Designing a minibinder for a cyclophilin-like domain

The target is a cyclophilin TM1367-like domain-containing protein from an unclassified Desulfotomaculum, possibly just one domain of it.

Target sequence: MKIIIESGASSWQATINQTPTGQLIFEALPFKCTANRWGKEIYFIIPVAADLEPGSTNVVSKGDLGYWPTGNAFCIFFGATPISEGNKIVAASAVNIFGSIAGDLESLDQVADGDEIYVKKA

The site combines strands and loops, and a 65-residue minibinder meets it through its first and third helices.

Starting binder: QRTPMREAVAEGRRLRRQFGPNPTEEQKDELRRRLREILAKYEGPSPQAEPRELPFLAAFGLAEQ

This is the structural model for those sequences.
């Protein structure tokens, strides 16, 4: 399932997987949200509630999209968070991996606290 | 990468090591208070620091439900 993530003049394509969390998020699109930064992670509150799934993890990969039940948040991981060590990217706590973002991940670094995020079906 | 938040995390880890592996509920409450003080030292006391409080506490297993 393909989606578009927009902020300012920039946009990124992403794919949502077939997990229960992924289906809930896709069905609830579009979102207009406010970005928060946690190192090389962008997260924002969305109107979706989901519990942790069997595939949940706090060690993630660049380009992962995670749902963080603790903050009811859509998370975009593109590098080290403040608690990451070595080559591992570590989320604050466990997330459901529900997709992946494509394109120039380094350009995500332009998104700042308070920036508007718009997420829609592609 | 050395940022104010990475410094806050480093100080928080040093603090956490002073409490044993199984802190009591009272010790957890003290940890939360002191971790919030650390965050305020590096981020400042303000609504702008509030969004990062949740992931900061969660990183130590201390997010409130």
């Amino acid at each position: 399932m393909k989606i578009i993530i927009e902020s300012g003049a920039s946009s990124w394509q992403a794919t949502i997987n077939q997990t229960p969390t992924g289906q809930l998020i896709f069905e609830a699109l579009p979102f207009k949200c406010t970005a928060n930064r946690w190192g090389k992670e962008i997260y924002f509150i969305i109107p979706v509630a989901a519990d942790l799934e069997p595939g949940s993890t706090n060690v993630v990969s660049k380009g992962d999209l995670g749902y963080w039940p603790t903050g009811n948040a859509f998370c975009i991981f593109f590098g080290a968070t403040p608690i990451s060590e070595g080559n591992k990217i570590v989320a604050a706590s466990a997330v459901n991996i529900f997709g992946s973002i494509a394109g120039d991940l380094e350009s995500l670094d332009q998104v700042a606290d308070g920036d508007e995020i718009y997420v829609k079906k592609a | 990468q050395r940022t104010p938040m990475r410094e806050a995390v480093a100080e928080g880890r040093r603090l956490r090591r002073q409490f044993g592996p199984n802190p009591t509920e009272e010790q957890k409450d003290e940890l939360r208070r002191r971790l919030r003080e650390i965050l305020a030292k590096y981020e400042g006391p303000s609504p702008q620091a509030e969004p990062r409080e949740l992931p900061f506490l969660a990183a130590f297993g201390l997010a409130e439900q």

The target's strands supply Asn36, Trp38, Tyr43 and Trp68, and its loops supply Thr70, Pro82, Ile83, Ala92 and Asp113. All structures and binding changes here come from computer prediction, with nothing measured at the bench. Substitutions are always in the binder. Each variant is built on the running best, initially the starting binder, and its substitutions carry forward only if it takes over that role.

Problem: What do M5W, R13W and F56M do? Binder Met5 rests against target Trp38 and Pro82, and binder Phe56 against Trp38. Binder Arg13 hydrogen-bonds to the target's Ile83 backbone and forms a salt bridge with Glu85.

Solution: The modelled interaction gets much weaker, and the binder cannot be placed reliably. Tryptophan may be too bulky at position 5, and it cannot reproduce the salt bridge at 13, but these effects cannot be separated.

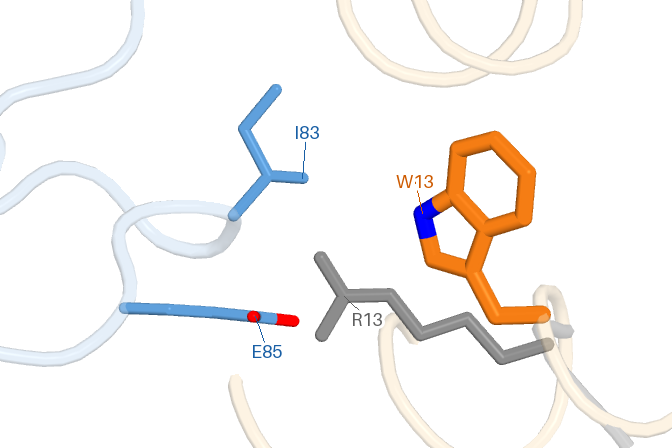
R13W near target Ile83 and Glu85, overlaid on the earlier pose, with the old side chain gray, the new one orange and target residues blue. These views use one predicted model apiece and draw its polar contacts as dashes; the text goes by what most predictions agree on, which may be fewer bonds.

Problem: How do R6A, S46P and R52H fare? Binder Arg6 touches target Pro82 and hydrogen-bonds to the backbone of Thr81 and Ser84. Binder Ser46, in a loop, has no lasting contact, while Arg52 lies against target Trp38 and pairs with Asp113.

Solution: Predicted affinity is far lower, with no dependable pose. Alanine gives up side-chain hydrogen bonding and proline restricts the loop, so either could contribute.

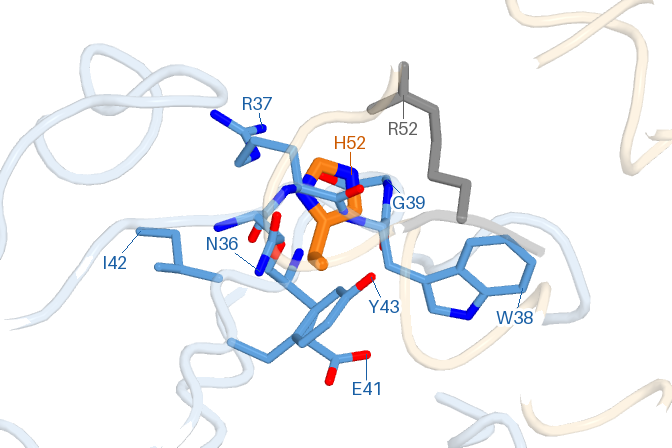
R52H near target Asn36, Trp38 and Tyr43, overlaid on the earlier pose.

Problem: What follows from R13N, P55G and A58V? Binder Arg13 engages target Ile83 and Glu85, Pro55 sits against target Trp38 and Trp68, and Ala58 grazes target Trp68, Ala92 and Ser93.

Solution: The set is predicted to weaken binding greatly, leaving the binder's position uncertain. One plausible cause is that glycine offers the tryptophans no side chain and makes the helix more flexible.

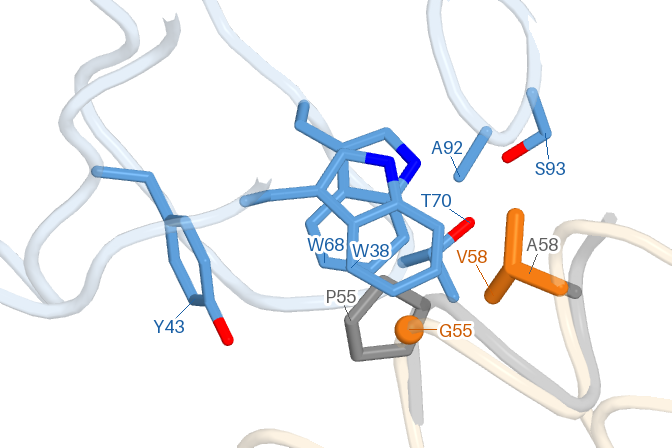
A58V and P55G near target Trp38, Trp68 and Ala92, overlaid on the earlier pose.

Problem: Consider R6Q, R52L and P55F. Binder Arg6 holds the target loop around Pro82, Arg52 meets target Trp38 and Asp113, and Pro55 touches both tryptophans. What happens?

Solution: These substitutions are predicted to be very harmful, and no trustworthy pose emerges. Phenylalanine may overfill the space beside the tryptophans, and leucine has no polar group for Asp113.

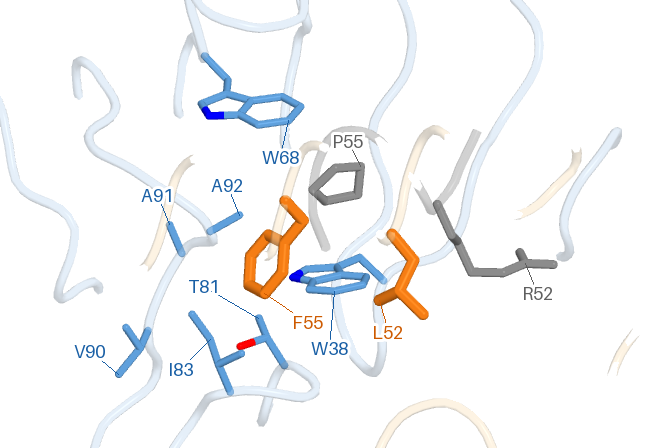
P55F and R52L near target Trp38, Trp68 and Ile83, overlaid on the earlier pose.

Problem: What is the effect of L54D and A58H? Binder Leu54 lies against target Trp68 and Thr70, and binder Ala58 brushes Trp68, Ala92 and Ser93.

Solution: Predicted affinity drops sharply, and the docking is unresolved. Aspartate would put a charge against an aromatic face, while histidine probably needs more room than alanine's site offers.

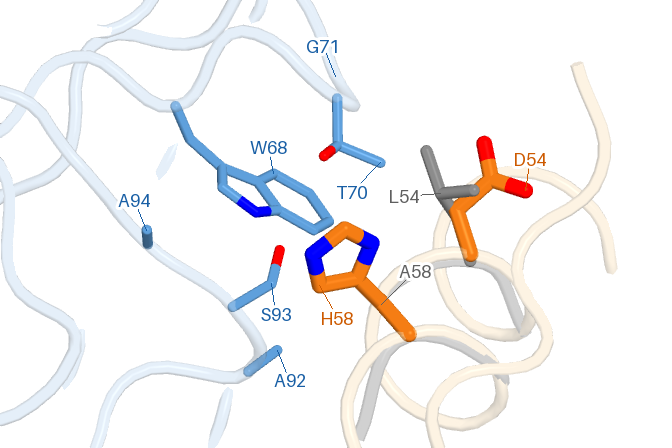
A58H and L54D near target Trp68, Thr70 and Ser93, overlaid on the earlier pose.

Problem: How does the binder respond to M5E and L54I? Its Met5 covers target Trp38 and Pro82, and its Leu54 contacts target Trp68 and Thr70.

Solution: The modelled interaction becomes far weaker, without a reliable arrangement. Glutamate seems poorly suited to a nonpolar patch. Isoleucine stays hydrophobic but branches closer to the backbone, which could also matter.

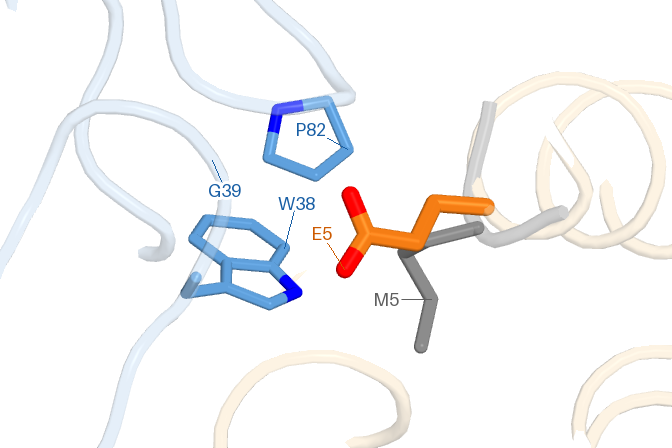
M5E near target Trp38, Gly39 and Pro82.

Problem: What about P55D and A63T? Binder Pro55 leans on target Trp38 and Trp68, while binder Ala63, in a loop, only skims target Thr70.

Solution: The pair is predicted to weaken binding severely, and the pose is in doubt. Shielding a carboxylate from water beside the tryptophans is the likelier cost, though neither change is tested alone.

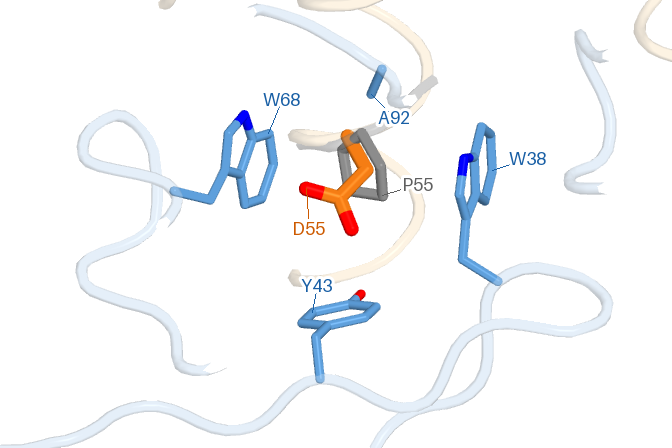
P55D near target Trp38, Tyr43 and Trp68, overlaid on the earlier pose.

Problem: What comes of P51N, E53Q and P55V? Binder Pro51 touches target Asn36, and its backbone hydrogen-bonds to target Tyr43. Binder Glu53 makes no steady contact, and Pro55 meets target Trp38 and Trp68.

Solution: The modelled interaction gets much stronger, and this variant becomes the running best. Binder Asn51 keeps the old contacts and adds a hydrogen bond to target Asn36. Val55 still meets both tryptophans, and Gln53 has no steady partner. Elsewhere, binder Ala59 gains target Ala92, while binder Phe56 loses Trp38.

The new hydrogen bond may help, as may a compact hydrophobic side chain at 55. Replacing the prolines also restores backbone NH groups, which could settle the third helix. The credit belongs to the set.

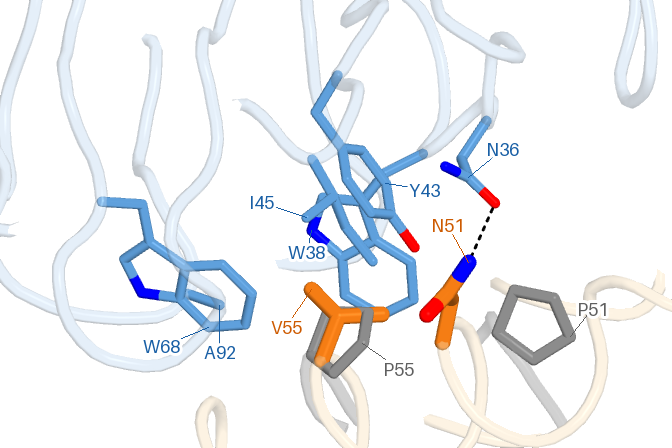
P55V and P51N near target Asn36, Trp38, Tyr43 and Trp68.

Problem: What do R6Q and R52H do on this background? Binder Arg6 touches target Pro82 and hydrogen-bonds to the backbone of Thr81, Pro82 and Ser84. Binder Arg52 forms a salt bridge with target Asp113.

Solution: Predicted affinity is higher, so both carry forward into the new running best. Gln6 keeps only the Pro82 contact, and His52 hydrogen-bonds to Asp113. Binder Gln48 now touches target Asp113, Asn51 rests against target Tyr43, and Ala59 reaches target Trp38. Binder Val9 loses target Pro82, and Arg13 loses its hydrogen bond to target Ile83.

The shorter side chains may let the third helix seat more closely. Both substitutions appeared earlier in variants with much lower predicted affinity, so a group's result need not apply to each member.

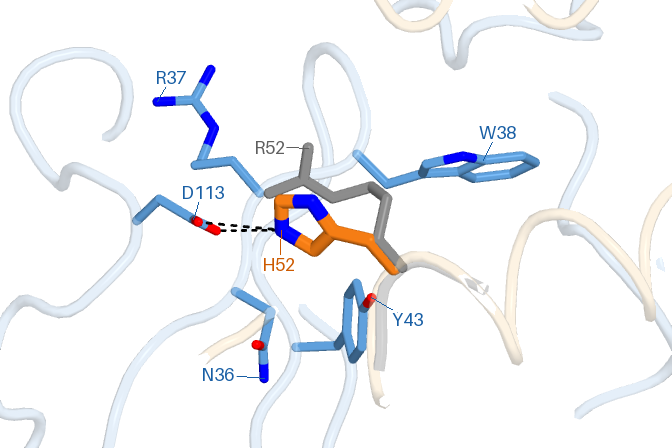
R52H near target Asn36, Trp38 and Asp113.

Problem: How do A58L and A59S turn out? Binder Ala58 touches target Trp68, and binder Ala59 fits against target Trp38, Ile83 and Ala92.

Solution: They are predicted to be very harmful, with no credible placement. Leucine may crowd a close approach, and serine brings a hydroxyl into nonpolar surroundings.

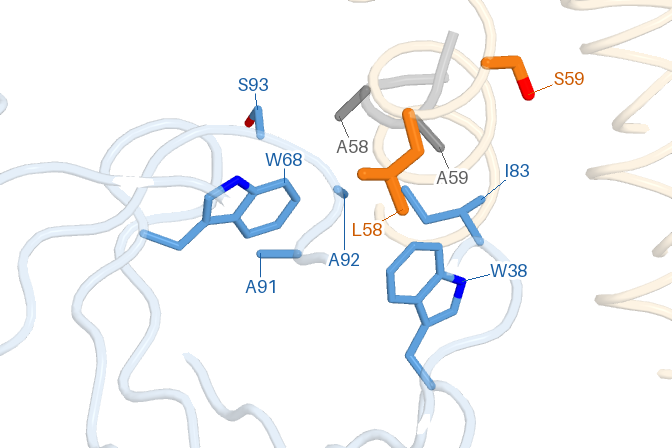
A58L and A59S near target Trp38, Trp68 and Ile83, overlaid on the earlier pose.

Problem: Consider N51K, L54W and A59E. Binder Asn51 hydrogen-bonds with target Asn36 and Tyr43, Leu54 contacts target Trp68 and Thr70, and Ala59 meets target Trp38, Ile83 and Ala92. What results?

Solution: Predicted affinity falls steeply, and the pose cannot be trusted. Every replacement is larger, and lysine and glutamate add charge, so crowding and buried charge are both plausible causes.

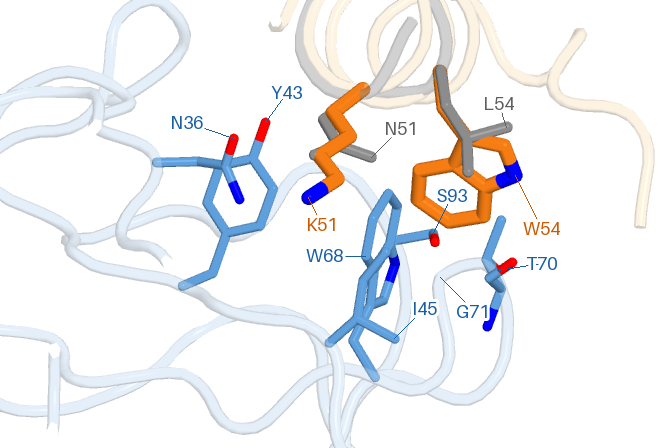
N51K and L54W near target Asn36, Tyr43 and Trp68, overlaid on the earlier pose.

Problem: What happens with R13L and V55A? Binder Arg13 now only grazes target Ile83 and Glu85, while binder Val55 nestles against target Trp38, Tyr43 and Trp68.

Solution: The modelled interaction gets far weaker, and the binder finds no well-defined position. Alanine probably leaves the aromatic cluster underfilled, although losing Arg13 could contribute.

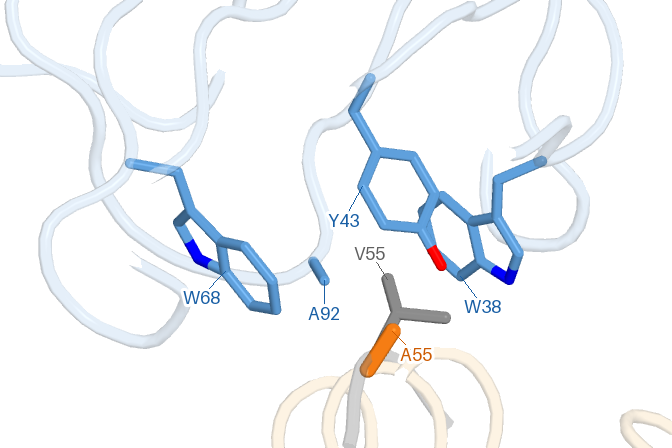
V55A near target Trp38, Tyr43 and Trp68, overlaid on the earlier pose.

Problem: What is the result of Q6A, Q48F and A58L? Binder Gln6 touches target Pro82, Gln48 touches target Asp113, and Ala58 touches target Trp68.

Solution: This combination is predicted to weaken binding greatly, and its docking is uncertain. Every enlargement of Ala58 so far accompanies a large predicted loss, suggesting limited room, though other changes always come with it.

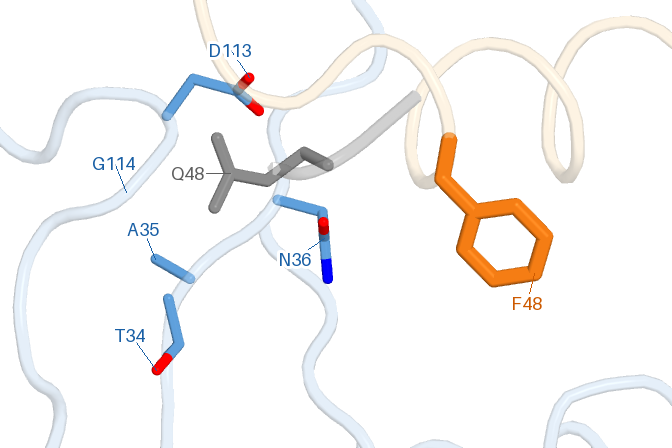
Q48F near target Thr34, Asn36 and Asp113, overlaid on the earlier pose.

Problem: How do M5L and Q48F fare? Binder Met5 lies across target Trp38 and Pro82, and binder Gln48 sits beside target Asp113.

Solution: Predicted affinity is much lower, again without a dependable pose. Branched leucine may not follow the surface as flexible methionine does, and phenylalanine is an unlikely partner for aspartate.

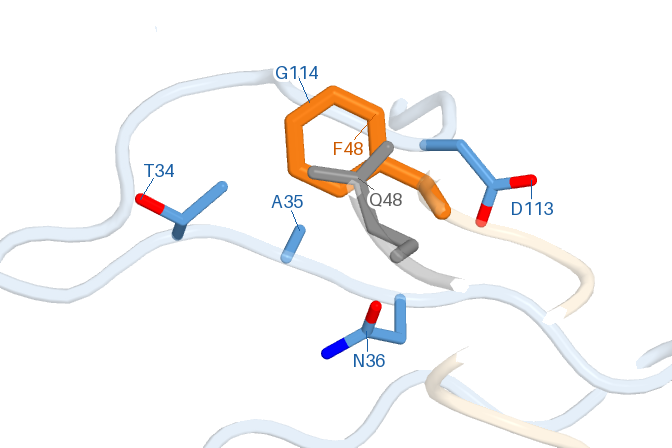
Q48F near target Thr34, Asp113 and Gly114.

Problem: What do R13W, Q48K and Q65D do? Binder Arg13 brushes target Ile83 and Glu85, Gln48 contacts target Asp113, and Gln65, at the chain's end, has no steady partner.

Solution: The modelled interaction weakens greatly. Binder Trp13 and Asp65 make no lasting contact, and Lys48 touches Asp113 without forming a salt bridge. Binder Asn51 no longer rests against target Tyr43, though its backbone hydrogen bond remains. These modest shifts do not explain so large a loss.

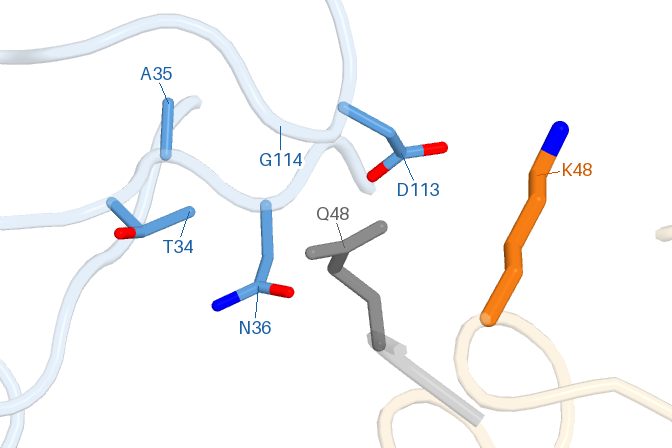
Q48K near target Thr34, Asn36 and Asp113.

Problem: What follows from M5F and Q6L? Binder Met5 touches target Trp38 and Pro82, and binder Gln6 also touches Pro82.

Solution: The pair is predicted to be very harmful, and the binder's placement is unclear. Both replacements are hydrophobic, so shape may matter here as much as nonpolar character.

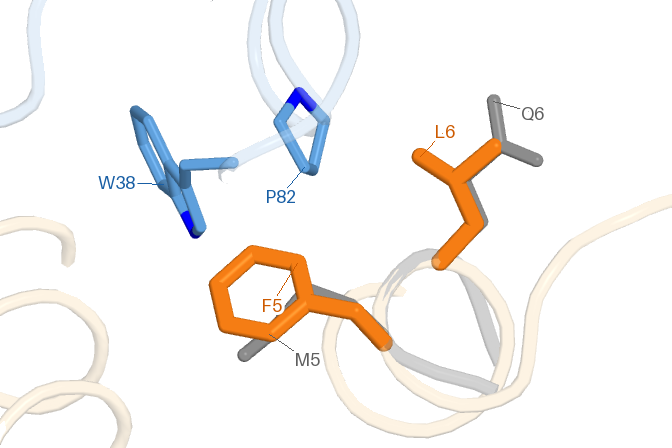
M5F and Q6L near target Trp38 and Pro82, overlaid on the earlier pose.

The best design overall carries R6Q, P51N, R52H, E53Q and P55V. Its interface is confidently modelled, and its predicted affinity is far higher than that of the starting binder.

Final binder: QRTPMQEAVAEGRRLRRQFGPNPTEEQKDELRRRLREILAKYEGPSPQAENHQLVFLAAFGLAEQ

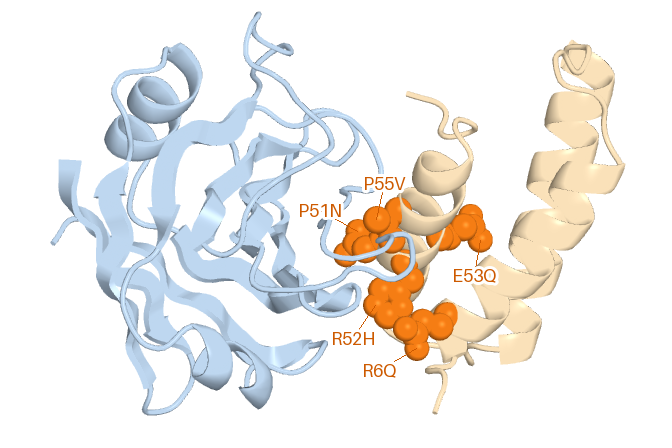
The whole final complex, with the target pale blue, the binder pale orange and side chains that differ from the start as orange spheres.

For this target, the predictions favor closely fitted nonpolar side chains over the aromatic patch. On the binder's third helix, that means leucine at 54 against target Trp68 and Thr70, valine at 55 against Trp38, Tyr43 and Trp68, and small alanines at 58, by Trp68, and 59, by Trp38, Ile83 and Ala92. On the first helix, Met5 covers target Trp38 and Pro82, Gln6 touches Pro82, and Val9 meets Ile83.

Alongside this patch, the predictions favor mostly uncharged polar residues: binder Asn51 for target Asn36 and Tyr43, and binder Gln48 and His52 for target Asp113. They disfavor charge at 5, 54, 55 or 59, extra bulk at 58, a very small or aromatic residue at 55, and even hydrophobic replacements for Met5. Because every variant combines substitutions, these preferences for individual positions remain inferences.